# Mutating an antibody against a Vibrionaceae helix-turn-helix protein

A glutamate sits near the end of a helix, and both chains of an antibody reach toward it. It belongs to our target, a helix-turn-helix domain-containing protein from Vibrionaceae, and the binder is an antibody Fv. Nothing here is measured: all structures and binding effects are computational predictions.

Target sequence: MIRPQNPKLAKISIVTLKQASDLIGLSTKTLREKANEGIYPSTVMSKINGTWMVDTEEWNRWHRAKM

Starting Fv: VH: QVQLVESGGGVVQPGRSLRLSCAASGFTLSKHNMHWVRQAPGKGLEWVAVILSDGGDKYYTDSVKGRFTISRDNSKNTLYLQMNTLRAEDTAVYYCARRPPSGSSSPRSAMDVWGKGTTVTVSS VL: DIQMTQSPSSLSASVGDRVTITCRASQSVESRLNWYQQKPGKAPKLLIYAASNLQSGVPSRFSGSGSGTDFTLTISSLQPEDFATYYCQQNYKIPKTFGGGTKVEIK

Backbone model:
């Protein structure tokens, strides 16, 4: 999900697959396969301007709810 | 030539087990998300399970969780479905199917290659 | 789970007819909707992926449209080999649910 430009200085939680891979510890291939299979809702992973993006706050929220 | 061939179906009593195999040729099975889909006699298609290409994570439809296990053996280029505690409602033709691998920028969304199916009949 | 409702469940048509099959999802699946063709005793065959993209080798008389919850498969001029059952399938989230099917029969 793309936020409008010009936000105030806020913590960035929506990241690329590469960045998510570094933070979460899953490979970019694993994250892409999960995205393409619809494992997560679009609030967690979605395609923005042709690029997969991950909301790391929603990732944590989703996984905590499934514990 | 890209091909999937299922085997291992048969007639079994409720409560018993079967293992289905799906042999892949013409492509490397481990590079694809692989699915099982079943079709009860005279009924529509029902998705059963998927095993992801990387990491091997597995997901199931609710009616088979705890009873069925999807797996693969990369050295044999073969997908499996272990079906335990079989019930009459598991009676169906079982198909294996593949998805194309994810590209960095290409949407891949559908099962493009299907096997011929193998029939499982669970009757008392 | 996302419910997929196809209509009609069956239809009779003649060679040359324009045939339209609809599929409705219980919640948005964006454009992650596939169409398959299945003939008796055979495995399903992919026709359309991502709502409107024609699979390689599929005749151009097949087309798909829609997004969100409402989708359509159209056969512009029905041919003898098109008499089959057609299924939509959402690929938005697991479980990957299919529609109930639409049987297209010879009139």
């Amino acid at each position: 999900m793309i936020r409008p430009q010009n936000p105030k200085l806020a913590k960035i939680s929506i990241v690329t697959l590469k960045q998510a891979s570094d933070l979460i510890g899953l490979s970019t291939k694993t994250l892409r396969e999960k995205a393409n299979e619809g494992i997560y809702p679009s609030t967690v992973m979605s395609k923005i301007n042709g690029t997969w993006m991950v909301d790391t706050e929603e990732w944590n929220r989703w996984h905590r709810a499934k514990m | 030539q890209v091909q999937l061939v299922e085997s291992g179906g048969g007639v079994v009593q409720p409560g018993r087990s079967l293992r289905l195999s799906c042999a892949a040729s013409g492509f490397t099975l481990s590079k694809h998300n692989m699915h099982w889909v079943r079709q009860a006699p005279g009924k529509g298609l029902e998705w059963v399970a998927v095993i992801l290409s990387d990491g091997g994570d597995k997901y199931y439809t609710d009616s088979v969780k705890g009873r069925f296990t999807i797996s693969r053996d990369n050295s044999k280029n073969t997908l499996y479905l272990q079906m335990n505690t079989l019930r009459a409602e598991d009676t169906a033709v079982y198909y294996c199917a593949r998805r194309p691998p994810s590209g960095s920028s290409s949407p891949r969304s559908a099962m493009d290659v299907w096997g011929k199916g193998t029939t499982v009949t669970v009757s008392s | 789970d996302i419910q997929m409702t196809q209509s009609p469940s069956s239809l009779s048509a003649s060679v040359g007819d324009r045939v339209t099959i609809t599929c409705r999802a219980s919640q948005s699946v964006e454009s992650r909707l596939n169409w398959y063709q299945q003939k008796p005793g055979k495995a399903p065959k992919l026709l359309i992926y991502a709502a409107s993209n024609l699979q390689s080798g599929v005749p151009s008389r097949f087309s798909g449209s829609g997004s969100g919850t409402d989708f359509t498969l159209t056969i512009s001029s029905l041919q003898p080999e098109d008499f089959a059952t057609y299924y939509c399938q959402q690929n938005y989230k697991i479980p990957k649910t299919f529609g109930g099917g639409t049987k297209v029969e010879i009139k």

Heavy and light chain residues carry the prefixes H: and L:, and target residues have none. Numbering runs sequentially along each chain rather than following an antibody scheme.

The glutamate is E37. In the starting model, H:N33 and H:H35 hydrogen-bond to it, while H:R99 and L:K96 form salt bridges with it. CDR-H2 lies along the helix near T30 and K34, and CDR-L3 meets the loop that follows, from G38 onward. A script picks the mutations, and each candidate is compared with its parent, the best design so far.

## L:Y92E

L:Y92, in CDR-L3, hydrogen-bonds to S42. Should a glutamate here be considered a downgrade from the parent?

No, the prediction is essentially a lateral move. The glutamate gives up the bond and only grazes G38, which suggests the link to S42 is worth little.

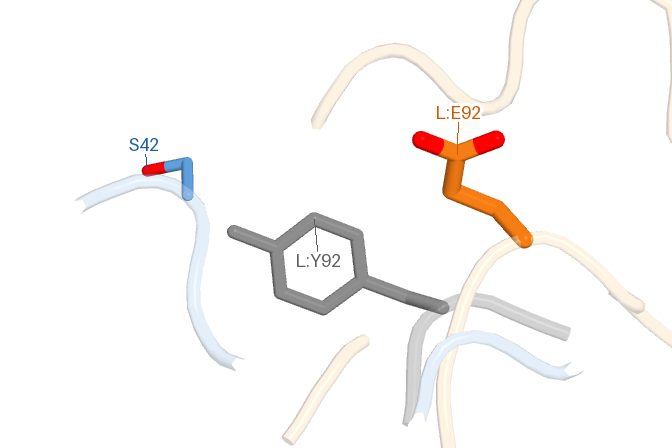
L:Y92E near S42, with the old side chain in gray, the new one in orange and target residues in blue. Dashes in these pictures mark polar contacts in a single prediction; the text counts only contacts that most of the models share.

## H:S102P

H:S102, in CDR-H3, rests against the target's R32 and hydrogen-bonds to E33 and N36. If we introduce proline, should we expect the binder to improve?

No, expect no meaningful change. Proline has no hydroxyl to offer and simply leans on E33. The serine's exposed bonds may be little better than those it could make with water.

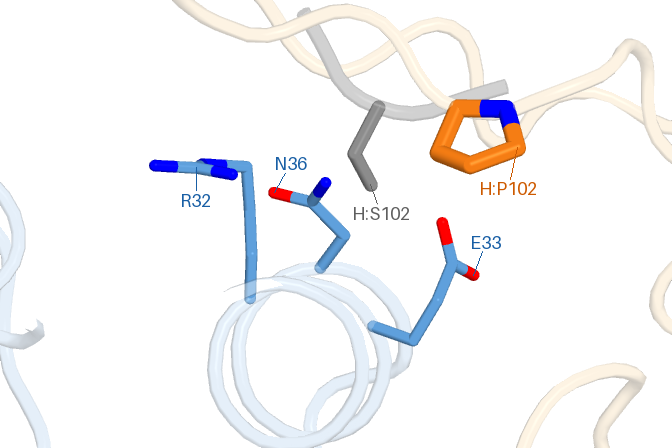
H:S102P with target residues R32, E33 and N36.

## H:S102G

Glycine removes that serine's side chain altogether, the one that meets R32, E33 and N36. Might this candidate bind more poorly?

No, predicted binding is similar. Glycine hardly reaches E33, and the bonds from H:S53 to E33 and H:R99 to the N36 backbone disappear. However, H:R99 gains a salt bridge with E33 and L:R32 picks up the N36 backbone, so neighbors may compensate.

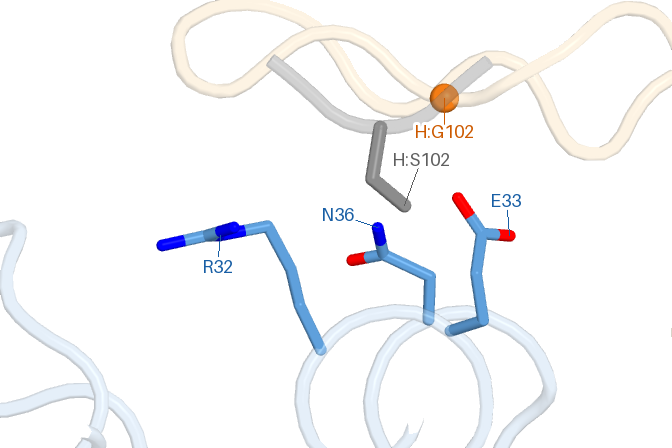
H:S102G with target residues R32, E33 and N36.

## H:L52Y

H:L52, in CDR-H2, lies against K34 and E37. Is tyrosine positive, negative or null for affinity?

Strongly negative, by the prediction. The candidate has no reliable bound arrangement, so its contacts cannot be read. Plausibly, a long, rigid ring does not fit where leucine nestles against the helix.

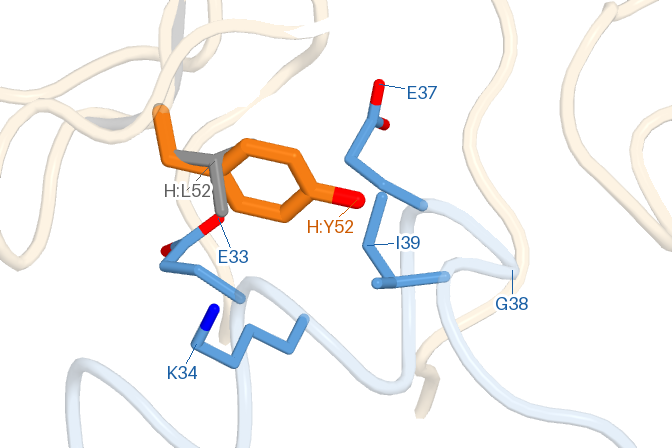
H:L52Y laid onto the parent's pose, with target residues E33, K34, E37, G38 and I39.

## H:R99P

H:R99, in CDR-H3, forms a salt bridge with E37, hydrogen-bonds to the N36 backbone and presses against both residues. Is binding worse or better with proline?

Neither; predicted binding is about unchanged. Proline only brushes E37, while H:L52 and the H:D54 backbone gain contacts with E33. Perhaps these compensate, or the other partners of E37 suffice. Even a prominent salt bridge can be dispensable in a model.

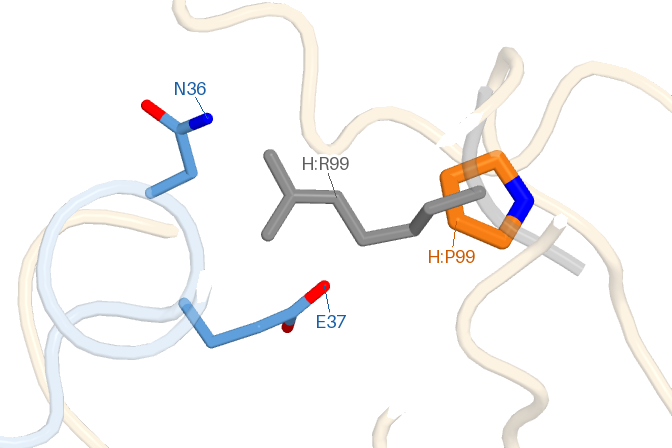
H:R99P with target residues N36 and E37.

## H:D54G

H:D54, in CDR-H2, hydrogen-bonds to S27 and T30 and sits against K29 and T30. Would glycine be a step down from the parent?

No, it is computed to be a sideways step. Only a faint touch on K29 remains, H:S53 and H:S102 lose their bonds to E33, and H:S109 settles against E37. The contacts do not readily explain why so much loss is tolerated.

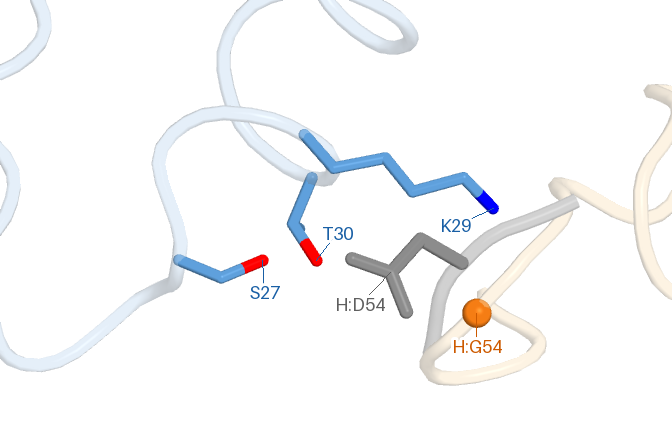
H:D54G with target residues S27, K29 and T30.

## L:Y92N

The parent still has L:Y92 and its hydrogen bond to S42. Should we expect an improvement from asparagine?

No, the model shows no real change. Like glutamate, asparagine loses S42 and just skims G38. Elsewhere, H:D54 gains a salt bridge with K29 and H:L52 slips off K34. The tyrosine again looks replaceable.

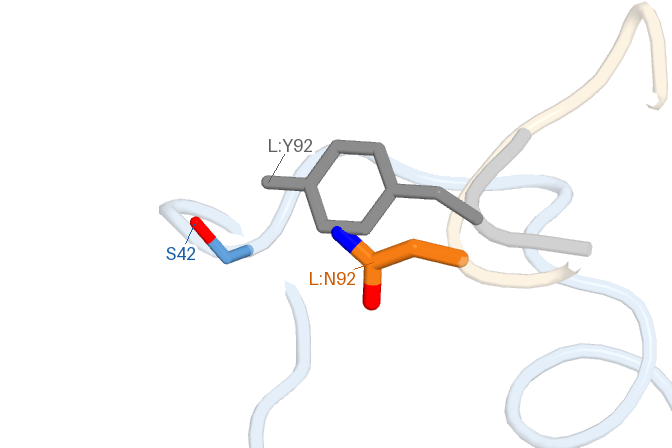
L:Y92N with target residue S42.

## H:G103L

H:G103, in CDR-H3, makes only glancing contact with the target's R32. Might leucine weaken binding?

No, binding is expected to be similar. The leucine finds no lasting contact, H:R99 gains a salt bridge with E33, and H:S53 lets go of E33. A hydrophobic side chain presumably earns nothing without a surface to cover.

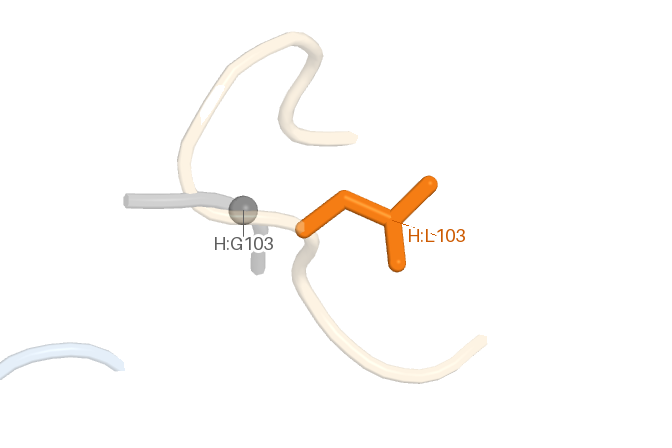
H:G103L, with no target residue close enough to be drawn.

## H:S105I

Further along CDR-H3, H:S105 lightly brushes K47. Does isoleucine rate as positive, negative or null for affinity?

Null, most likely, according to the model. Isoleucine grazes K47 and G50, and the H:S53 bond to E33 is lost. Such light touches probably bury too little surface to matter.

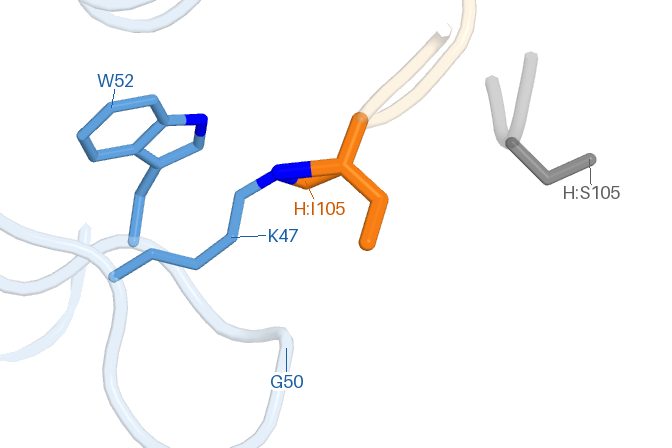
H:S105I with target residues K47, G50 and W52, the parent laid onto the new pose.

## H:G55D

H:G55, in CDR-H2, has no consistent contact with the target. Is binding worse or better with aspartate?

Better, the prediction says, and this candidate becomes the parent. H:D55 forms a salt bridge with K34. H:D54 also pairs with K29, and H:R99 pairs with E33 while giving up its packing on E37 and its bond to the N36 backbone. The H:S53 bond to E33 goes too.

The K29 and E33 salt bridges have both appeared in neutral candidates, so the new link to K34 is the likeliest cause. An unused position now offers negative charge to a lysine within reach.

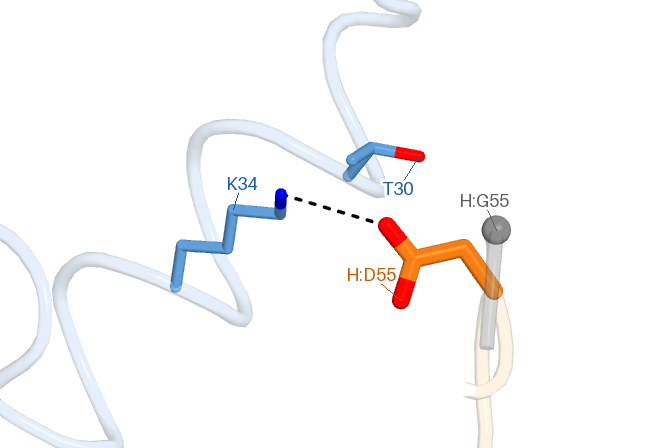
H:G55D with target residues T30 and K34.

## H:D57S

H:D57 also forms a salt bridge with K34. Is serine a downgrade from the new parent?

No, the two are predicted to be about level. Serine keeps hold of K34 through a hydrogen bond. With H:D55 supplying charge nearby, a neutral polar partner may be enough.

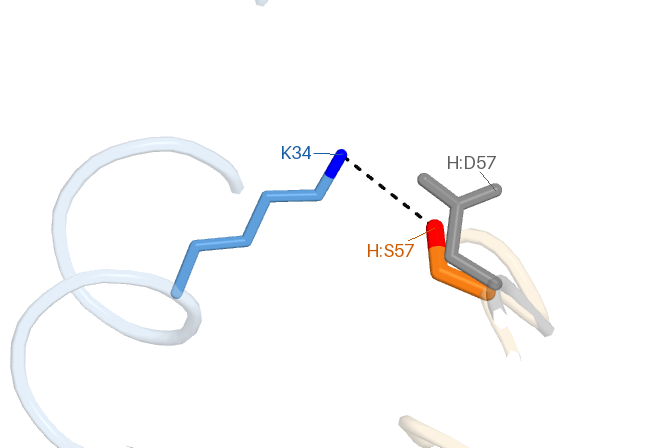
H:D57S with target residue K34.

## H:L52S

H:L52 still lies against K34 and E37. If we introduce serine, should the binder improve?

No, expect a decline. Serine scarcely reaches K34 and no longer packs against E37, and a new bond from the H:S102 backbone to E33 does not make up the difference. Together with tyrosine, this suggests the position needs a snug, medium-sized hydrophobic group, with serine leaving a gap and tyrosine crowding it.

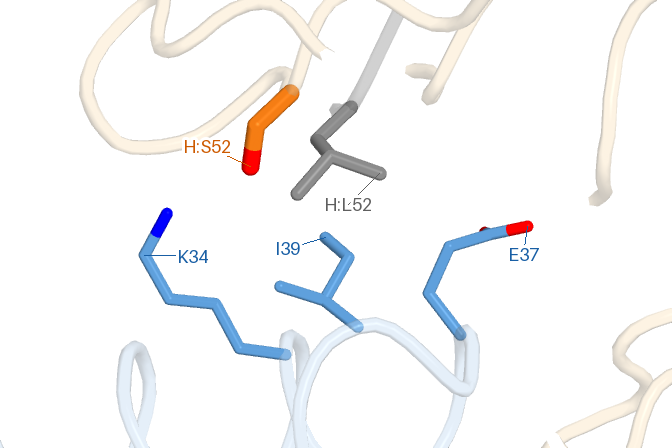
H:L52S with target residues K34, E37 and I39.

## L:K93Q

L:K93, in CDR-L3, makes only slight contact with G38. Might the glutamine candidate bind more poorly?

No, it is predicted to bind better, and it becomes the parent, keeping H:G55D. L:Q93 rests against P41. In the heavy chain, H:D54 settles onto E33, and H:S109 hydrogen-bonds to both the side chain and backbone of E37.

A neutral amide may lie against a proline ring more comfortably than a charged lysine, though part of the gain could come from the tighter fit elsewhere.

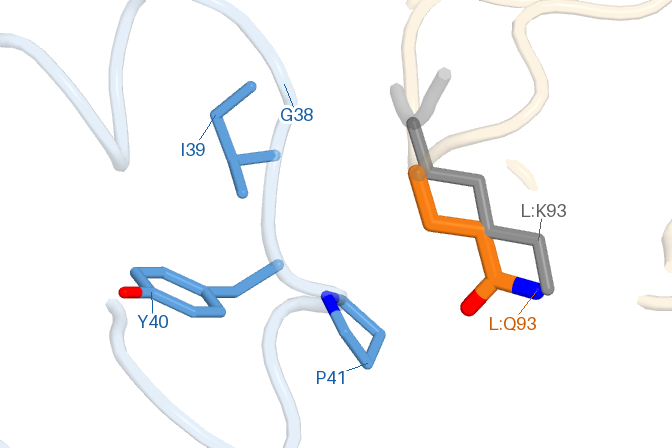
L:K93Q with target residues G38, I39, Y40 and P41.

## H:S104M

H:S104, in CDR-H3, has no persistent target contact. Is methionine positive, negative or null for affinity?

The computed effect is most likely null. Methionine finds no partner either. As at H:G103 and H:S105, this stretch seems too loosely engaged for a larger hydrophobic group to help.

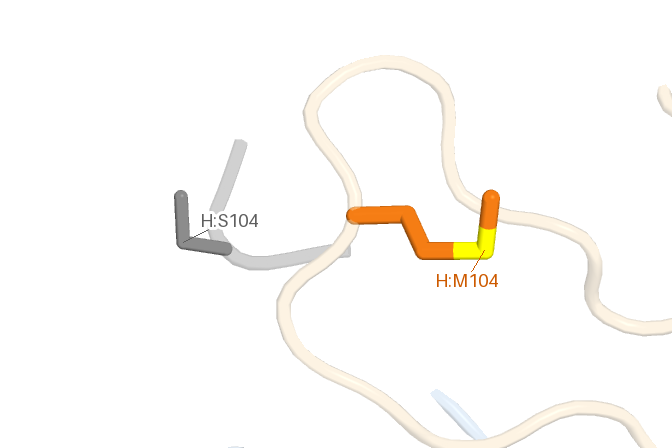
H:S104M, the parent laid onto the new pose, with no target residue close enough to be drawn.

## H:N33K

H:N33, in CDR-H1, sits against E37 and hydrogen-bonds to it. Is binding worse or better with lysine?

Much worse, in the prediction. Lysine lies across E33 and E37, but its salt bridge goes to E33, and the asparagine's bond to E37 is gone. H:H35 also loses its bond to E37, H:R99 loses E33, and H:L52 leaves K34. New contacts from H:L52 and H:S53 to E33 do not rescue it.

Positive charge sounds suitable beside a glutamate, but the long side chain appears to disrupt the short, well-aimed bonds around E37.

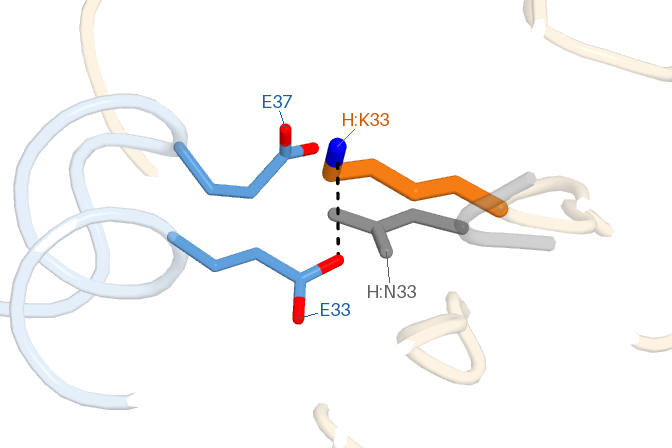
H:N33K with target residues E33 and E37.

## L:Y92S

In the current parent, L:Y92 rests on P41 and S42 and hydrogen-bonds to the side chain and backbone of S42. Should serine be considered a downgrade?

No, it is a predicted upgrade, and it is carried forward. Serine only grazes G38 and Y40. L:R32 gains a bond to the N36 backbone, L:E30 loses its bond to S42, and framework residue H:K65 comes near the like-charged K66.

These contacts do not clearly explain the gain. A very small side chain may let the light chain settle better. Glutamate and asparagine were neutral here, but on an earlier parent, so size and context cannot be separated.

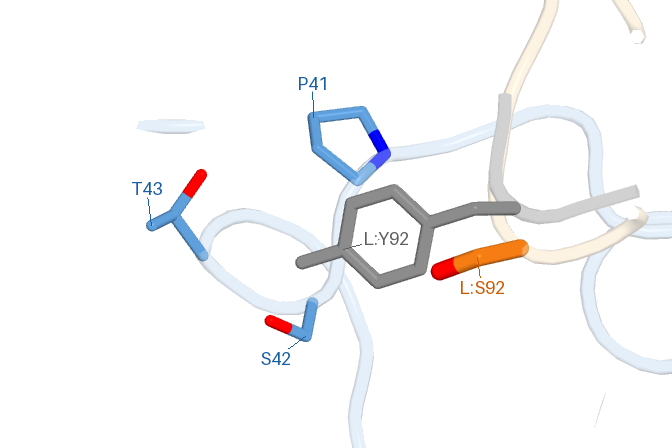
L:Y92S with target residues P41, S42 and T43.

## The resulting Fv

The best design combines H:G55D, L:K93Q and L:Y92S. It is predicted to bind far better than the start, with a confidently modelled interface.

Final Fv: VH: QVQLVESGGGVVQPGRSLRLSCAASGFTLSKHNMHWVRQAPGKGLEWVAVILSDDGDKYYTDSVKGRFTISRDNSKNTLYLQMNTLRAEDTAVYYCARRPPSGSSSPRSAMDVWGKGTTVTVSS VL: DIQMTQSPSSLSASVGDRVTITCRASQSVESRLNWYQQKPGKAPKLLIYAASNLQSGVPSRFSGSGSGTDFTLTISSLQPEDFATYYCQQNSQIPKTFGGGTKVEIK

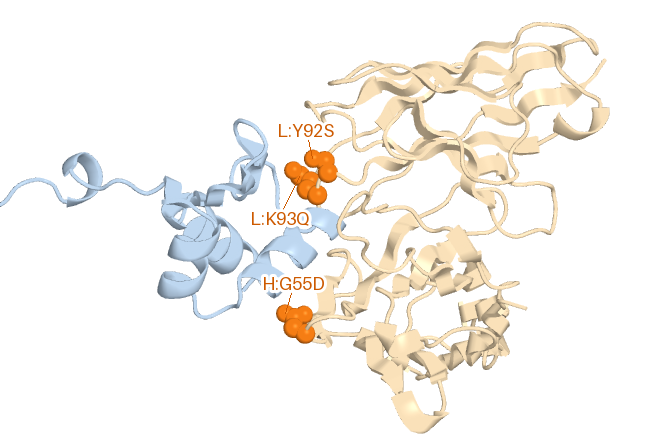
The whole final complex, with the target in pale blue, the binder in pale orange and the side chains that differ from the start as orange spheres.

## What this target wants

The predictions favor a close polar fit around E37. Keep the compact asparagine at H:N33 and the leucine at H:L52. H:H35 and L:K96 also hold E37 in both the starting and final models, though neither is tested by mutation.

They favor acidic and polar partners for K34, especially aspartate at H:D55, with aspartate or serine at position 57 of the heavy chain. Along the G38 to P41 loop, they favor neutral L:Q93 against P41 and small L:S92 beside it. The untested L:I94 bonds to that loop's backbone and, with H:Y59, covers I39 and W62.

The predictions argue against lysine at H:N33 and against either tyrosine or serine at H:L52. They show no reward for hydrophobic bulk from H:G103 to H:S105, and little penalty for individually replacing H:D54, H:R99 or H:S102 in the starting design, however well connected those residues look.